The target is the plasmid stabilization protein ParE, from Pseudomonadaceae.

Target sequence: MPSIVLTDKAQSDLDSIHEHYQSAIGAEGADDVISAILETLRQLQRFPGSGRPSVAPDIRELVLTRYPFVAPYRLKHGQLQVLRILHQRTERLQDWSVE

Starting nanobody, numbered sequentially along the chain: EVQLVESGGGVVQPGGSLRLSCAASGFTFSKYSMYWYRQAAGIERELIASITHYGTTAYVKSVKGRFTISRDNSENTMYLQMNSLRAEDTGLYYCAKRASRLIILLFPPPGAMDYWGQGTLVTVSS

Predicted structure:
């Protein structure tokens, strides 16, 4: 089974999520949110193809249904690398259409 | 300088309990995942438990339900509570960390660790 590794950016995302929930619902609630996110990411070790395809090649997206997050990931060097942990309603920066 | 010092090993009968400690210094303990490994005679070190800096834990199947990893960031100390000990739990127990703060979920090999303690011996006799 491949290891699951968070990138620097994914760990920063997770730290930001922790700070947000700590502010909103206190330290124990924030720890619970983080633990739930990490438990859902562990399913990738057993089911590496369980995320949906992304527009970027070799990247899939795990949708975290208990909390509103999406985790793009890839398999590289025998590791499942979690690239980001993004809020589900992240605005698409490429939708800058004229006017 | 990073230092990891294990303590709490000893001789215990099957079914008994021990609590191991890993005192850490020389780094910001609260920012790092920490790991327990063990080594029985004649075999390689094996991961037994991990804990992230958020407190999320993972265990190998052979110890799950019997061992509990925990940490106290105010004391810079990680613990391993070992219950229902068996003869096959006999070995040298090490705490370990990576130089990187990046989280590895489940089962990093020993080669992924950069710093080790000296180990504390656990003997489950009979």
């Amino acid at each position: 089974m491949p290891s699951i590794v968070l990138t620097d950016k994914a760990q920063s995302d997770l730290d930001s999520i922790h700070e947000h929930y700590q502010s909103a619902i206190g330290a124990e609630g924030a720890d619970d949110v983080i633990s739930a996110i990490l438990e859902t990411l562990r399913q990738l070790q057993r089911f590496p193809g369980s995320g949906r395809p992304s527009v970027a090649p070799d990247i899939r997206e795990l949708v975290l249904t208990r909390y509103p997050f999406v985790a793009p990931y890839r398999l590289k060097h025998g590791q499942l690398q979690v690239l980001r942990i993004l809020h589900q309603r992240t605005e698409r920066l490429q939708d800058w259409s004229v006017e | 300088e990073v230092q990891l010092v294990e303590s709490g090993g000893g001789v215990v009968q099957p079914g008994g309990s021990l609590r191991l400690s890993c005192a850490a210094s020389g780094f910001t303990f609260s920012k790092y995942s920490m790991y327990w490994y063990r080594q029985a005679a004649g075999i390689e070190r094996e991961l037994i438990a991990s804990i992230t800096h958020y407190g999320t834990t993972a265990y190998v199947k052979s110890v799950k339900g019997r061992f509990t990893i925990s940490r106290d960031n105010s004391e810079n100390t990680m613990y391993l509570q070992m219950n229902s000990l068996r003869a096959e739990d006999t070995g040298l127990y090490y705490c370990a960390k990576r130089a990187s703060r990046l989280i590895i979920l489940l089962f990093p090999p020993p080669g992924a660790m950069d710093y080790w303690g000296q180990g504390t011996l656990v003997t489950v006799s009979s």

Every structure and outcome here is predicted by a model, and none is measured.

## Mutant 1: T52M/I104H

Problem: The starting nanobody has no reliable placement on ParE, so its contacts are unknown. What does T52M/I104H, spanning its CDR2 and CDR3 loops, do?

Solution: By the model, this mutant is less likely to bind. Its placement is also uncertain, leaving no contacts to explain why. The start remains the baseline.

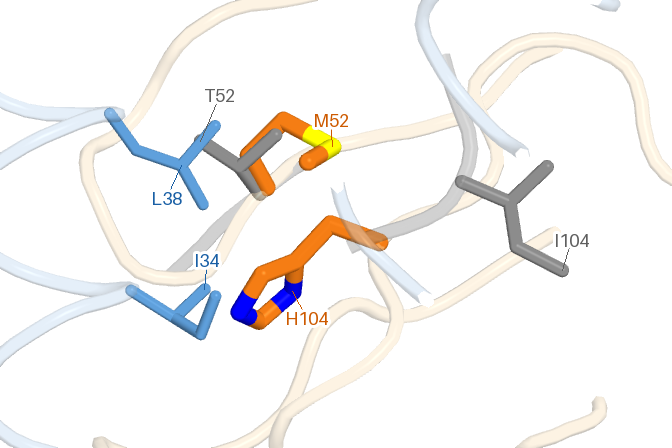
T52M/I104H near ParE's Ile34 and Leu38, with the old binder laid onto the new pose; old side chains are gray, new ones orange and target residues blue. These views use one predicted model apiece and draw its polar contacts as dashes; only those that persist from model to model count as bonds in the text.

## Mutant 2: L106G

Problem: The binder's Leu106, in CDR3, has no assignable partners. What happens when L106G removes its side chain?

Solution: The calculation strongly favors it, and L106G enters the baseline. The nanobody now has a defined pose, with Gly106 just grazing ParE's Gln45. So little contact suggests an indirect benefit: glycine may relieve crowding or let the loop bend in a way leucine resists.

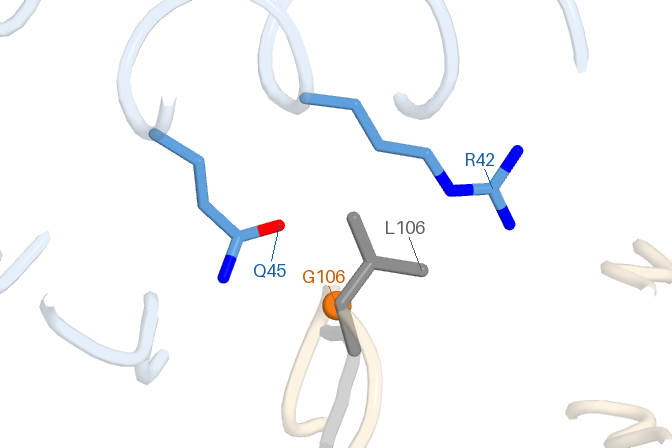
L106G beside ParE's Arg42 and Gln45.

## Mutant 3: T52M/T56D

Problem: In CDR2, Thr52 brushes ParE's Leu38, while Thr56 rests against ParE's Ser35 and Leu38 and hydrogen-bonds to that serine. How does T52M/T56D fare?

Solution: The pair is disfavored by the calculation. Asp56 forms a salt bridge with ParE's Arg42 but lets go of Ser35, and Met52 makes only glancing contact. The binder's Tyr54 also loosens its hold on ParE's Asp15. These losses may outweigh the bridge, though neither change can be blamed alone.

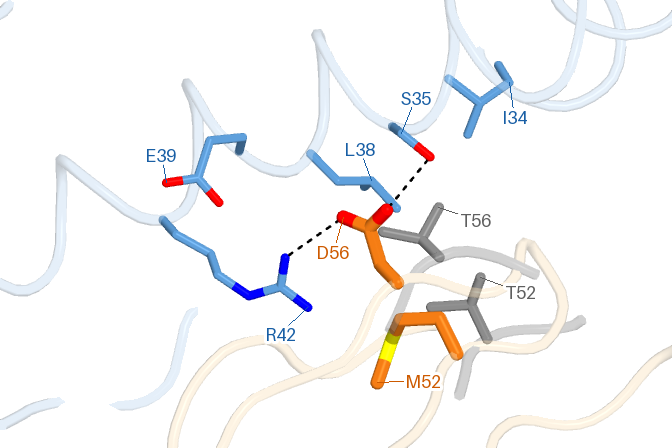
T52M/T56D with ParE's Ile34, Ser35, Leu38, Glu39 and Arg42.

## Mutant 4: Y54K

Problem: Tyr54 of CDR2 lies against Leu14, Asp15, His18 and Ile34 on ParE's helices and hydrogen-bonds to Asp15. What does Y54K do beside that acidic residue?

Solution: Binding becomes far less likely, by the model, which can no longer place the nanobody reliably. A flexible, positively charged lysine probably fits poorly where the ring meets this partly hydrophobic patch, even with an acid nearby.

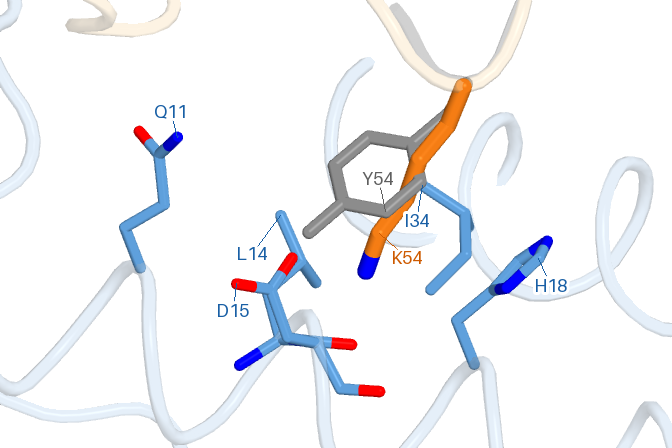
Y54K laid onto the baseline pose, with ParE's Gln11, Leu14, Asp15, His18 and Ile34.

## Mutant 5: Y54S/L102K

Problem: The binder's Tyr54 covers that helical patch, and Leu102 in CDR3 leans on ParE's Asp8 and Gln11. What follows from Y54S/L102K?

Solution: The calculation heavily disfavors the pair, and no dependable pose remains. Serine is probably too small to replace the ring's contacts, but the lysine may contribute too.

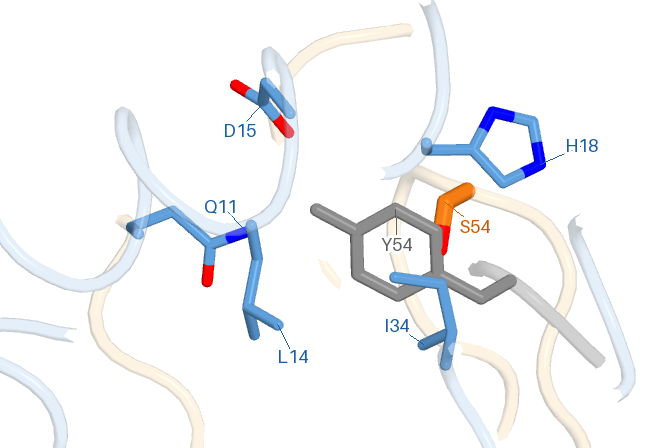
Y54S with ParE's Gln11, Leu14, Asp15, His18 and Ile34.

## Mutant 6: H53T

Problem: His53 in CDR2 makes light contact with ParE's Gln11 and Asp15. Does H53T matter?

Solution: By the model, the mutant is about as likely to bind, so the baseline stays. Thr53 skims the target's Gln11, and neighboring Tyr54 stops packing against ParE's Asp15. The histidine seems to contribute little here.

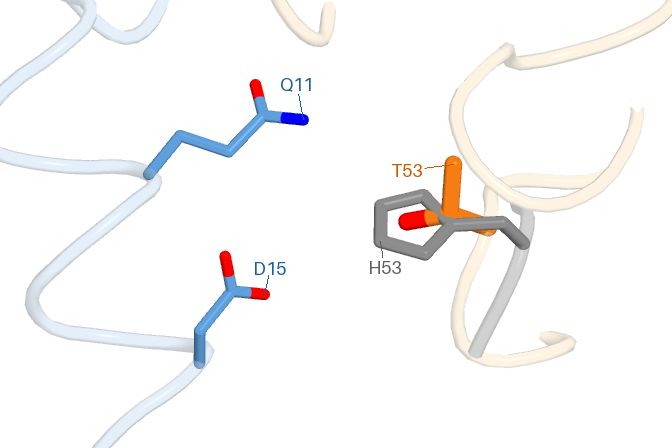
H53T beside ParE's Gln11 and Asp15.

## Mutant 7: H53K/L102R

Problem: The binder's His53 and Leu102 each touch an acid on ParE, Asp15 and Asp8 respectively. What comes of adding positive charges with H53K/L102R?

Solution: The calculation has no real preference, and neither change is kept. Lys53 forms a salt bridge with ParE's Asp15, while Arg102 pairs with ParE's Asp8 and reaches Val5. The attraction may only repay the cost of pulling charged groups away from water.

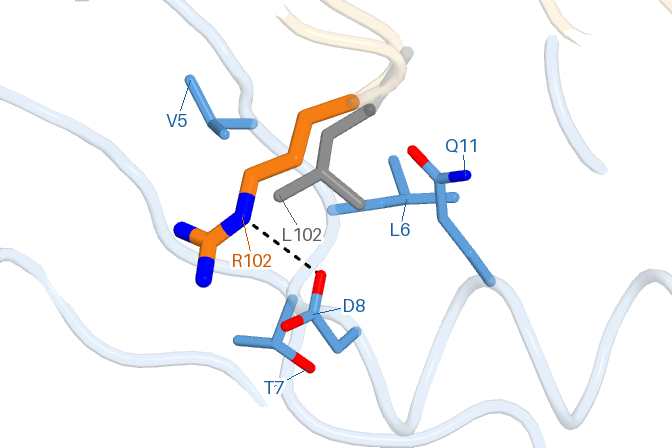
L102R with ParE's Val5, Leu6, Thr7, Asp8 and Gln11.

## Mutant 8: T56R/L105I

Problem: The binder's Thr56 hydrogen-bonds to ParE's Ser35. Leu105 in CDR3 nestles among ParE's Ile4, Leu38, Leu41 and Arg42, bonding backbone to backbone with Ile4. How does T56R/L105I compare?

Solution: It is much less likely to bind, by the model, and its pose is uncertain. Arginine may crowd the helix, or isoleucine's branch near the backbone may misfit the leucine's site. This mutant cannot separate the two.

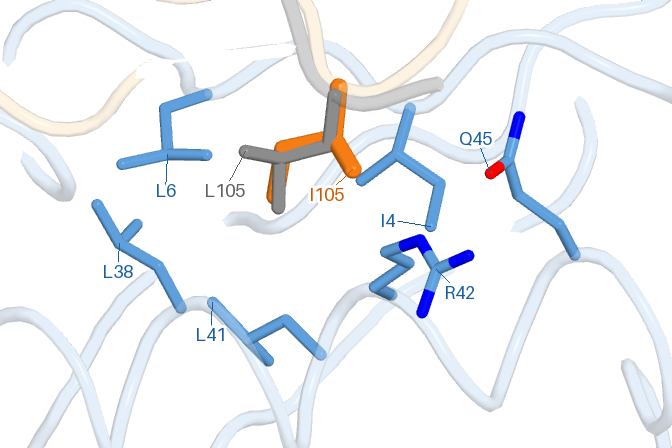
L105I among ParE's Ile4, Leu6, Leu38, Leu41, Arg42 and Gln45.

## Mutant 9: I103Q

Problem: Ile103 in CDR3 hydrogen-bonds through its backbone to ParE's Leu6 and Gln11, and also presses against Gln11. What is the effect of I103Q?

Solution: The change is strongly disfavored by the calculation, and the nanobody loses its settled position. Glutamine has the same backbone groups, so isoleucine's shape or hydrophobicity probably helps hold them in place.

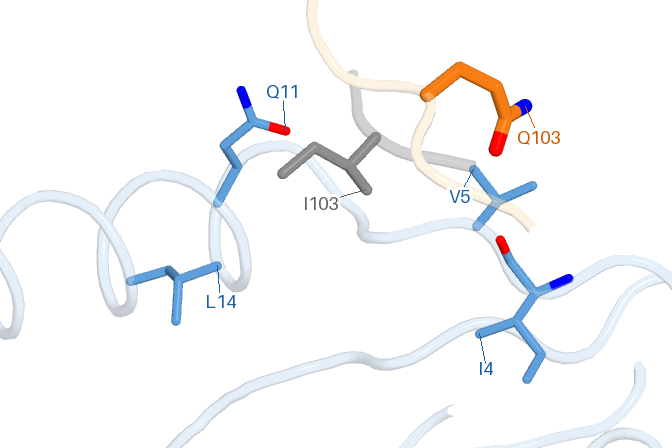
I103Q laid onto the baseline pose, with ParE's Ile4, Val5, Gln11 and Leu14.

## Mutant 10: L105Q

Problem: The binder's Leu105 sits against ParE's Ile4, Leu38, Leu41 and Arg42. What happens with L105Q, a polar side chain of similar size?

Solution: The model makes binding far less likely and offers no trustworthy pose. An amide would probably give up its water in this mostly hydrophobic site for little return.

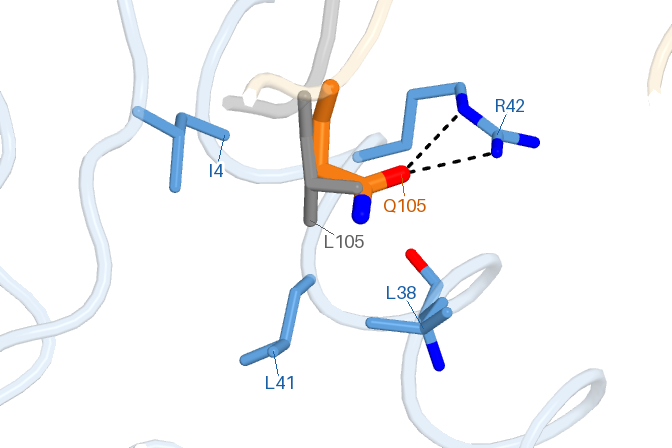
L105Q with ParE's Ile4, Leu38, Leu41 and Arg42.

## Mutant 11: I103V

Problem: The binder's Ile103 packs against ParE's Gln11. How does I103V, shorter by one carbon, fare?

Solution: The calculation disfavors it, though less severely than glutamine. Val103 keeps the backbone bonds to ParE's Leu6 and Gln11 but loses the packing, suggesting that the extra carbon helps seat the loop. The baseline still carries only L106G.

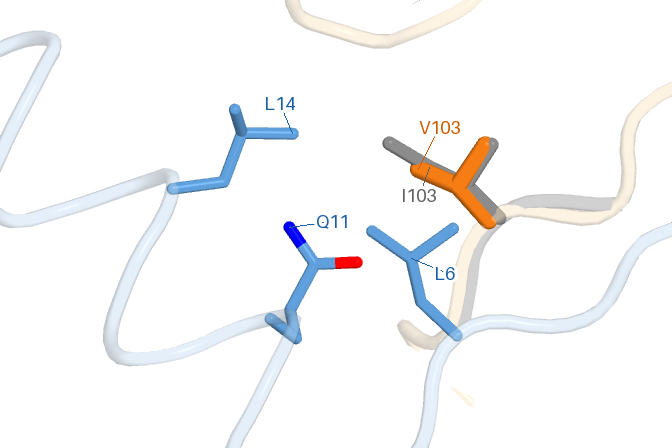
I103V beside ParE's Leu6, Gln11 and Leu14.

## Mutant 12: A58E/L102T

Problem: Ala58 in CDR2 scarcely reaches ParE's Arg42, and the binder's Leu102 rests on ParE's Asp8 and Gln11. What does A58E/L102T do?

Solution: This mutant is far more likely to bind, by the model, and both changes join the baseline. Glu58 forms a salt bridge with the target's Arg42, and Thr102 settles against the target's Leu6 and Asp8. The binder's Arg101 also gains a salt bridge to ParE's Asp15. Charge pairing and a closer CDR3 fit may both help.

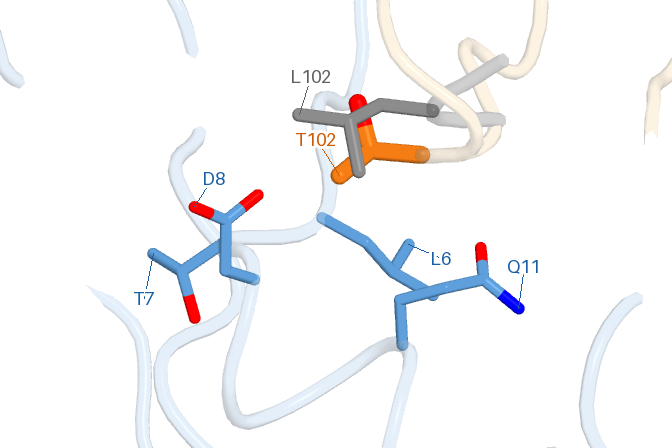
L102T with ParE's Leu6, Thr7, Asp8 and Gln11.

## Mutant 13: H53Q

Problem: In this baseline, the binder's His53 hydrogen-bonds to ParE's Asp15. What follows from H53Q?

Solution: The calculation favors it, and H53Q is carried forward. Gln53 only brushes ParE's Gln11, and some packing disappears elsewhere, including that of the binder's Ile103 against Gln11. The contacts do not explain the gain.

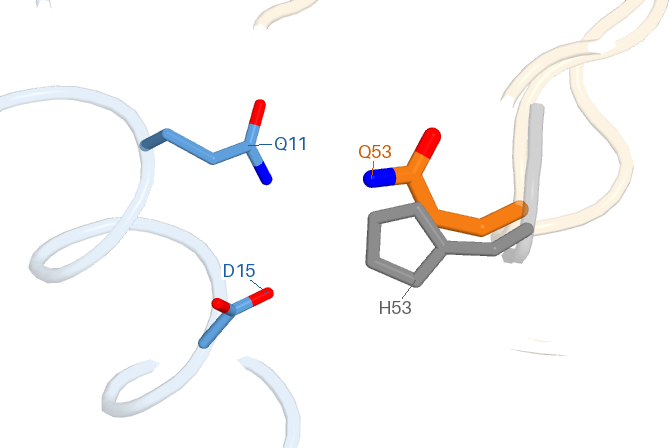
H53Q beside ParE's Gln11 and Asp15.

## Mutant 14: T102Y

Problem: The binder's Thr102 now touches ParE's Leu6, Asp8 and Gln11. How does an aromatic ring, T102Y, compare?

Solution: By the model, binding is much less likely. Tyr102 lies on ParE's Val5, Thr7 and Asp8 instead, and the binder's Ile104 loses its contact with Val5. The ring may displace that isoleucine and disturb the loop's fit along the target strand.

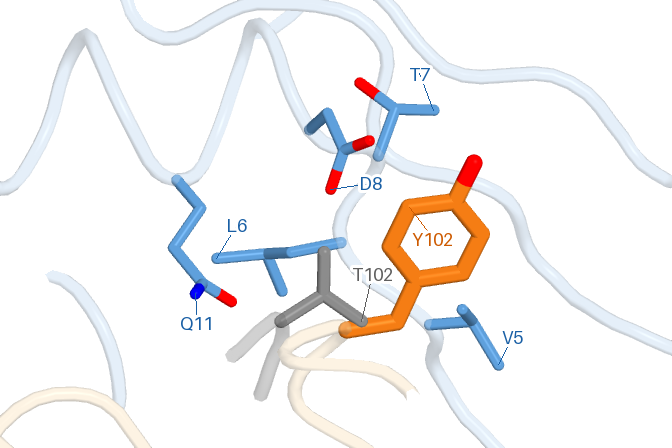
T102Y with ParE's Val5, Leu6, Thr7, Asp8 and Gln11.

## Mutant 15: L105N

Problem: The binder's Leu105 currently contacts ParE's Ile4 and Leu38. What does the similarly shaped but polar L105N do?

Solution: It is heavily disfavored by the calculation. Asn105 keeps the contacts with the target's Ile4, but trades packing against Leu38 for a hydrogen bond to its backbone. As with glutamine, a polar group seems a poor substitute for hydrophobic contact.

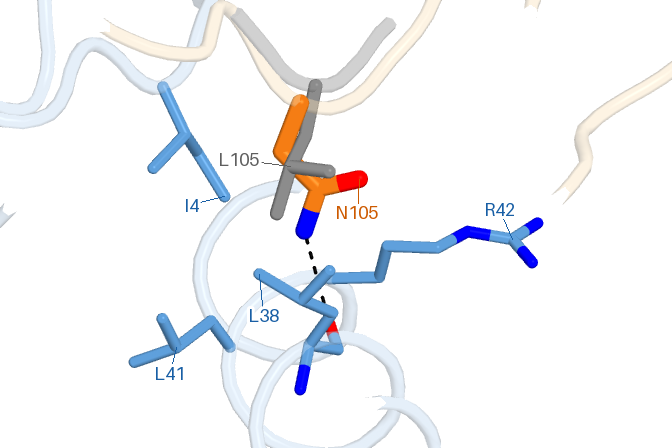
L105N among ParE's Ile4, Leu38, Leu41 and Arg42.

## Mutant 16: Q53K/T102L

Problem: The binder's Gln53 grazes ParE's Gln11, while Thr102 meets ParE's Leu6, Asp8 and Gln11. What comes of Q53K/T102L?

Solution: The pair is less likely to bind, by the model. Lys53 gains a salt bridge to ParE's Asp15 as the binder's Arg101 loses its own, so the two may compete. Leu102 also gives up the target's Leu6, and either change could be responsible.

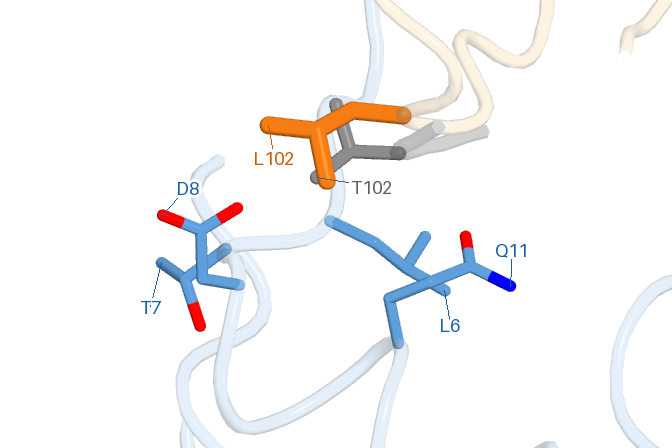
T102L with ParE's Leu6, Thr7, Asp8 and Gln11.

## Mutant 17: I103Y

Problem: The binder's Ile103 now holds ParE's Leu6 and Gln11 through its backbone alone. What is the effect of I103Y?

Solution: The calculation strongly disfavors it. Tyr103 keeps the same hydrogen bonds, so the contacts give no explanation. Together with glutamine and valine, it suggests a position sensitive to side-chain size and shape.

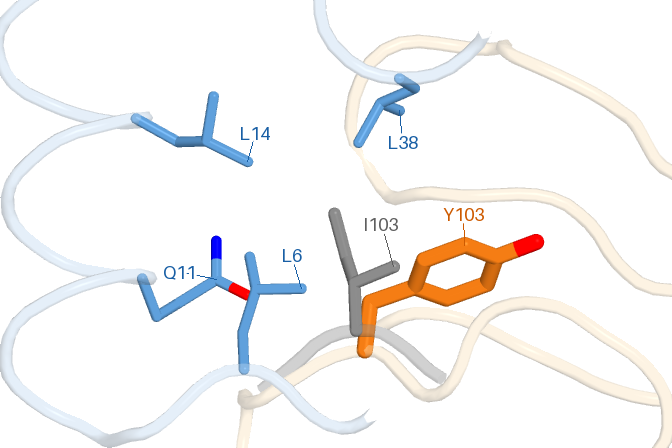
I103Y with ParE's Leu6, Gln11, Leu14 and Leu38.

## Mutant 18: Y54D

Problem: The binder's Tyr54 hydrogen-bonds to ParE's Gln11 and Asp15 and covers Leu14, His18 and Ile34. How does Y54D fare?

Solution: Binding is about equally likely, by the model, and the baseline keeps tyrosine. Asp54 lies against ParE's Asp31 and Ile34 and hydrogen-bonds to Ser35, while the backbone of the binder's Leu105 gains a bond to ParE's Gln45. These new contacts may compensate for the lost ring.

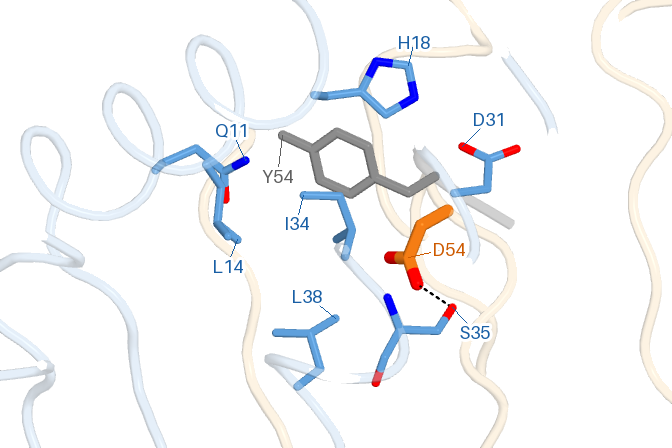
Y54D with ParE's Gln11, Leu14, His18, Asp31, Ile34, Ser35 and Leu38.

## What ParE wants from a binder

The best design is mutant 13, carrying H53Q/A58E/L102T/L106G. By the model, it is far more likely to bind than the start, and its interface is confidently predicted.

Final sequence: EVQLVESGGGVVQPGGSLRLSCAASGFTFSKYSMYWYRQAAGIERELIASITQYGTTEYVKSVKGRFTISRDNSENTMYLQMNSLRAEDTGLYYCAKRASRTIILGFPPPGAMDYWGQGTLVTVSS

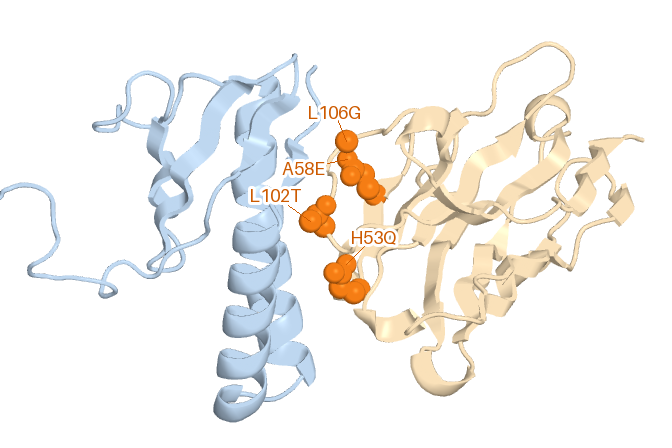
The final complex, with ParE pale blue, the nanobody pale orange and side chains that differ from the start as orange spheres.

The predictions favor a CDR3 that runs along ParE's strand from Ile4 to Leu6, with the binder's Ile103 and Leu105 supplying backbone hydrogen bonds and Ile104 resting on the target's Val5. Position 103 prefers isoleucine to smaller, polar or aromatic alternatives, and 105 prefers leucine to amides. Glycine is strongly favored over leucine at 106. Compact threonine suits 102, though it arrives with a second change, while tyrosine there is one to avoid.

On ParE's helices, the favored design pairs the binder's Glu58 with Arg42, its Arg101 with Asp15 and its small, polar Thr56 with Ser35. Binder position 54 accepts tyrosine or aspartate, through different contacts, but lysine is disfavored. Glutamine is preferred at 53 for reasons that remain unclear. No mutant that adds lysine or arginine is favored, even when a salt bridge forms, so each new contact has to be weighed against those it displaces.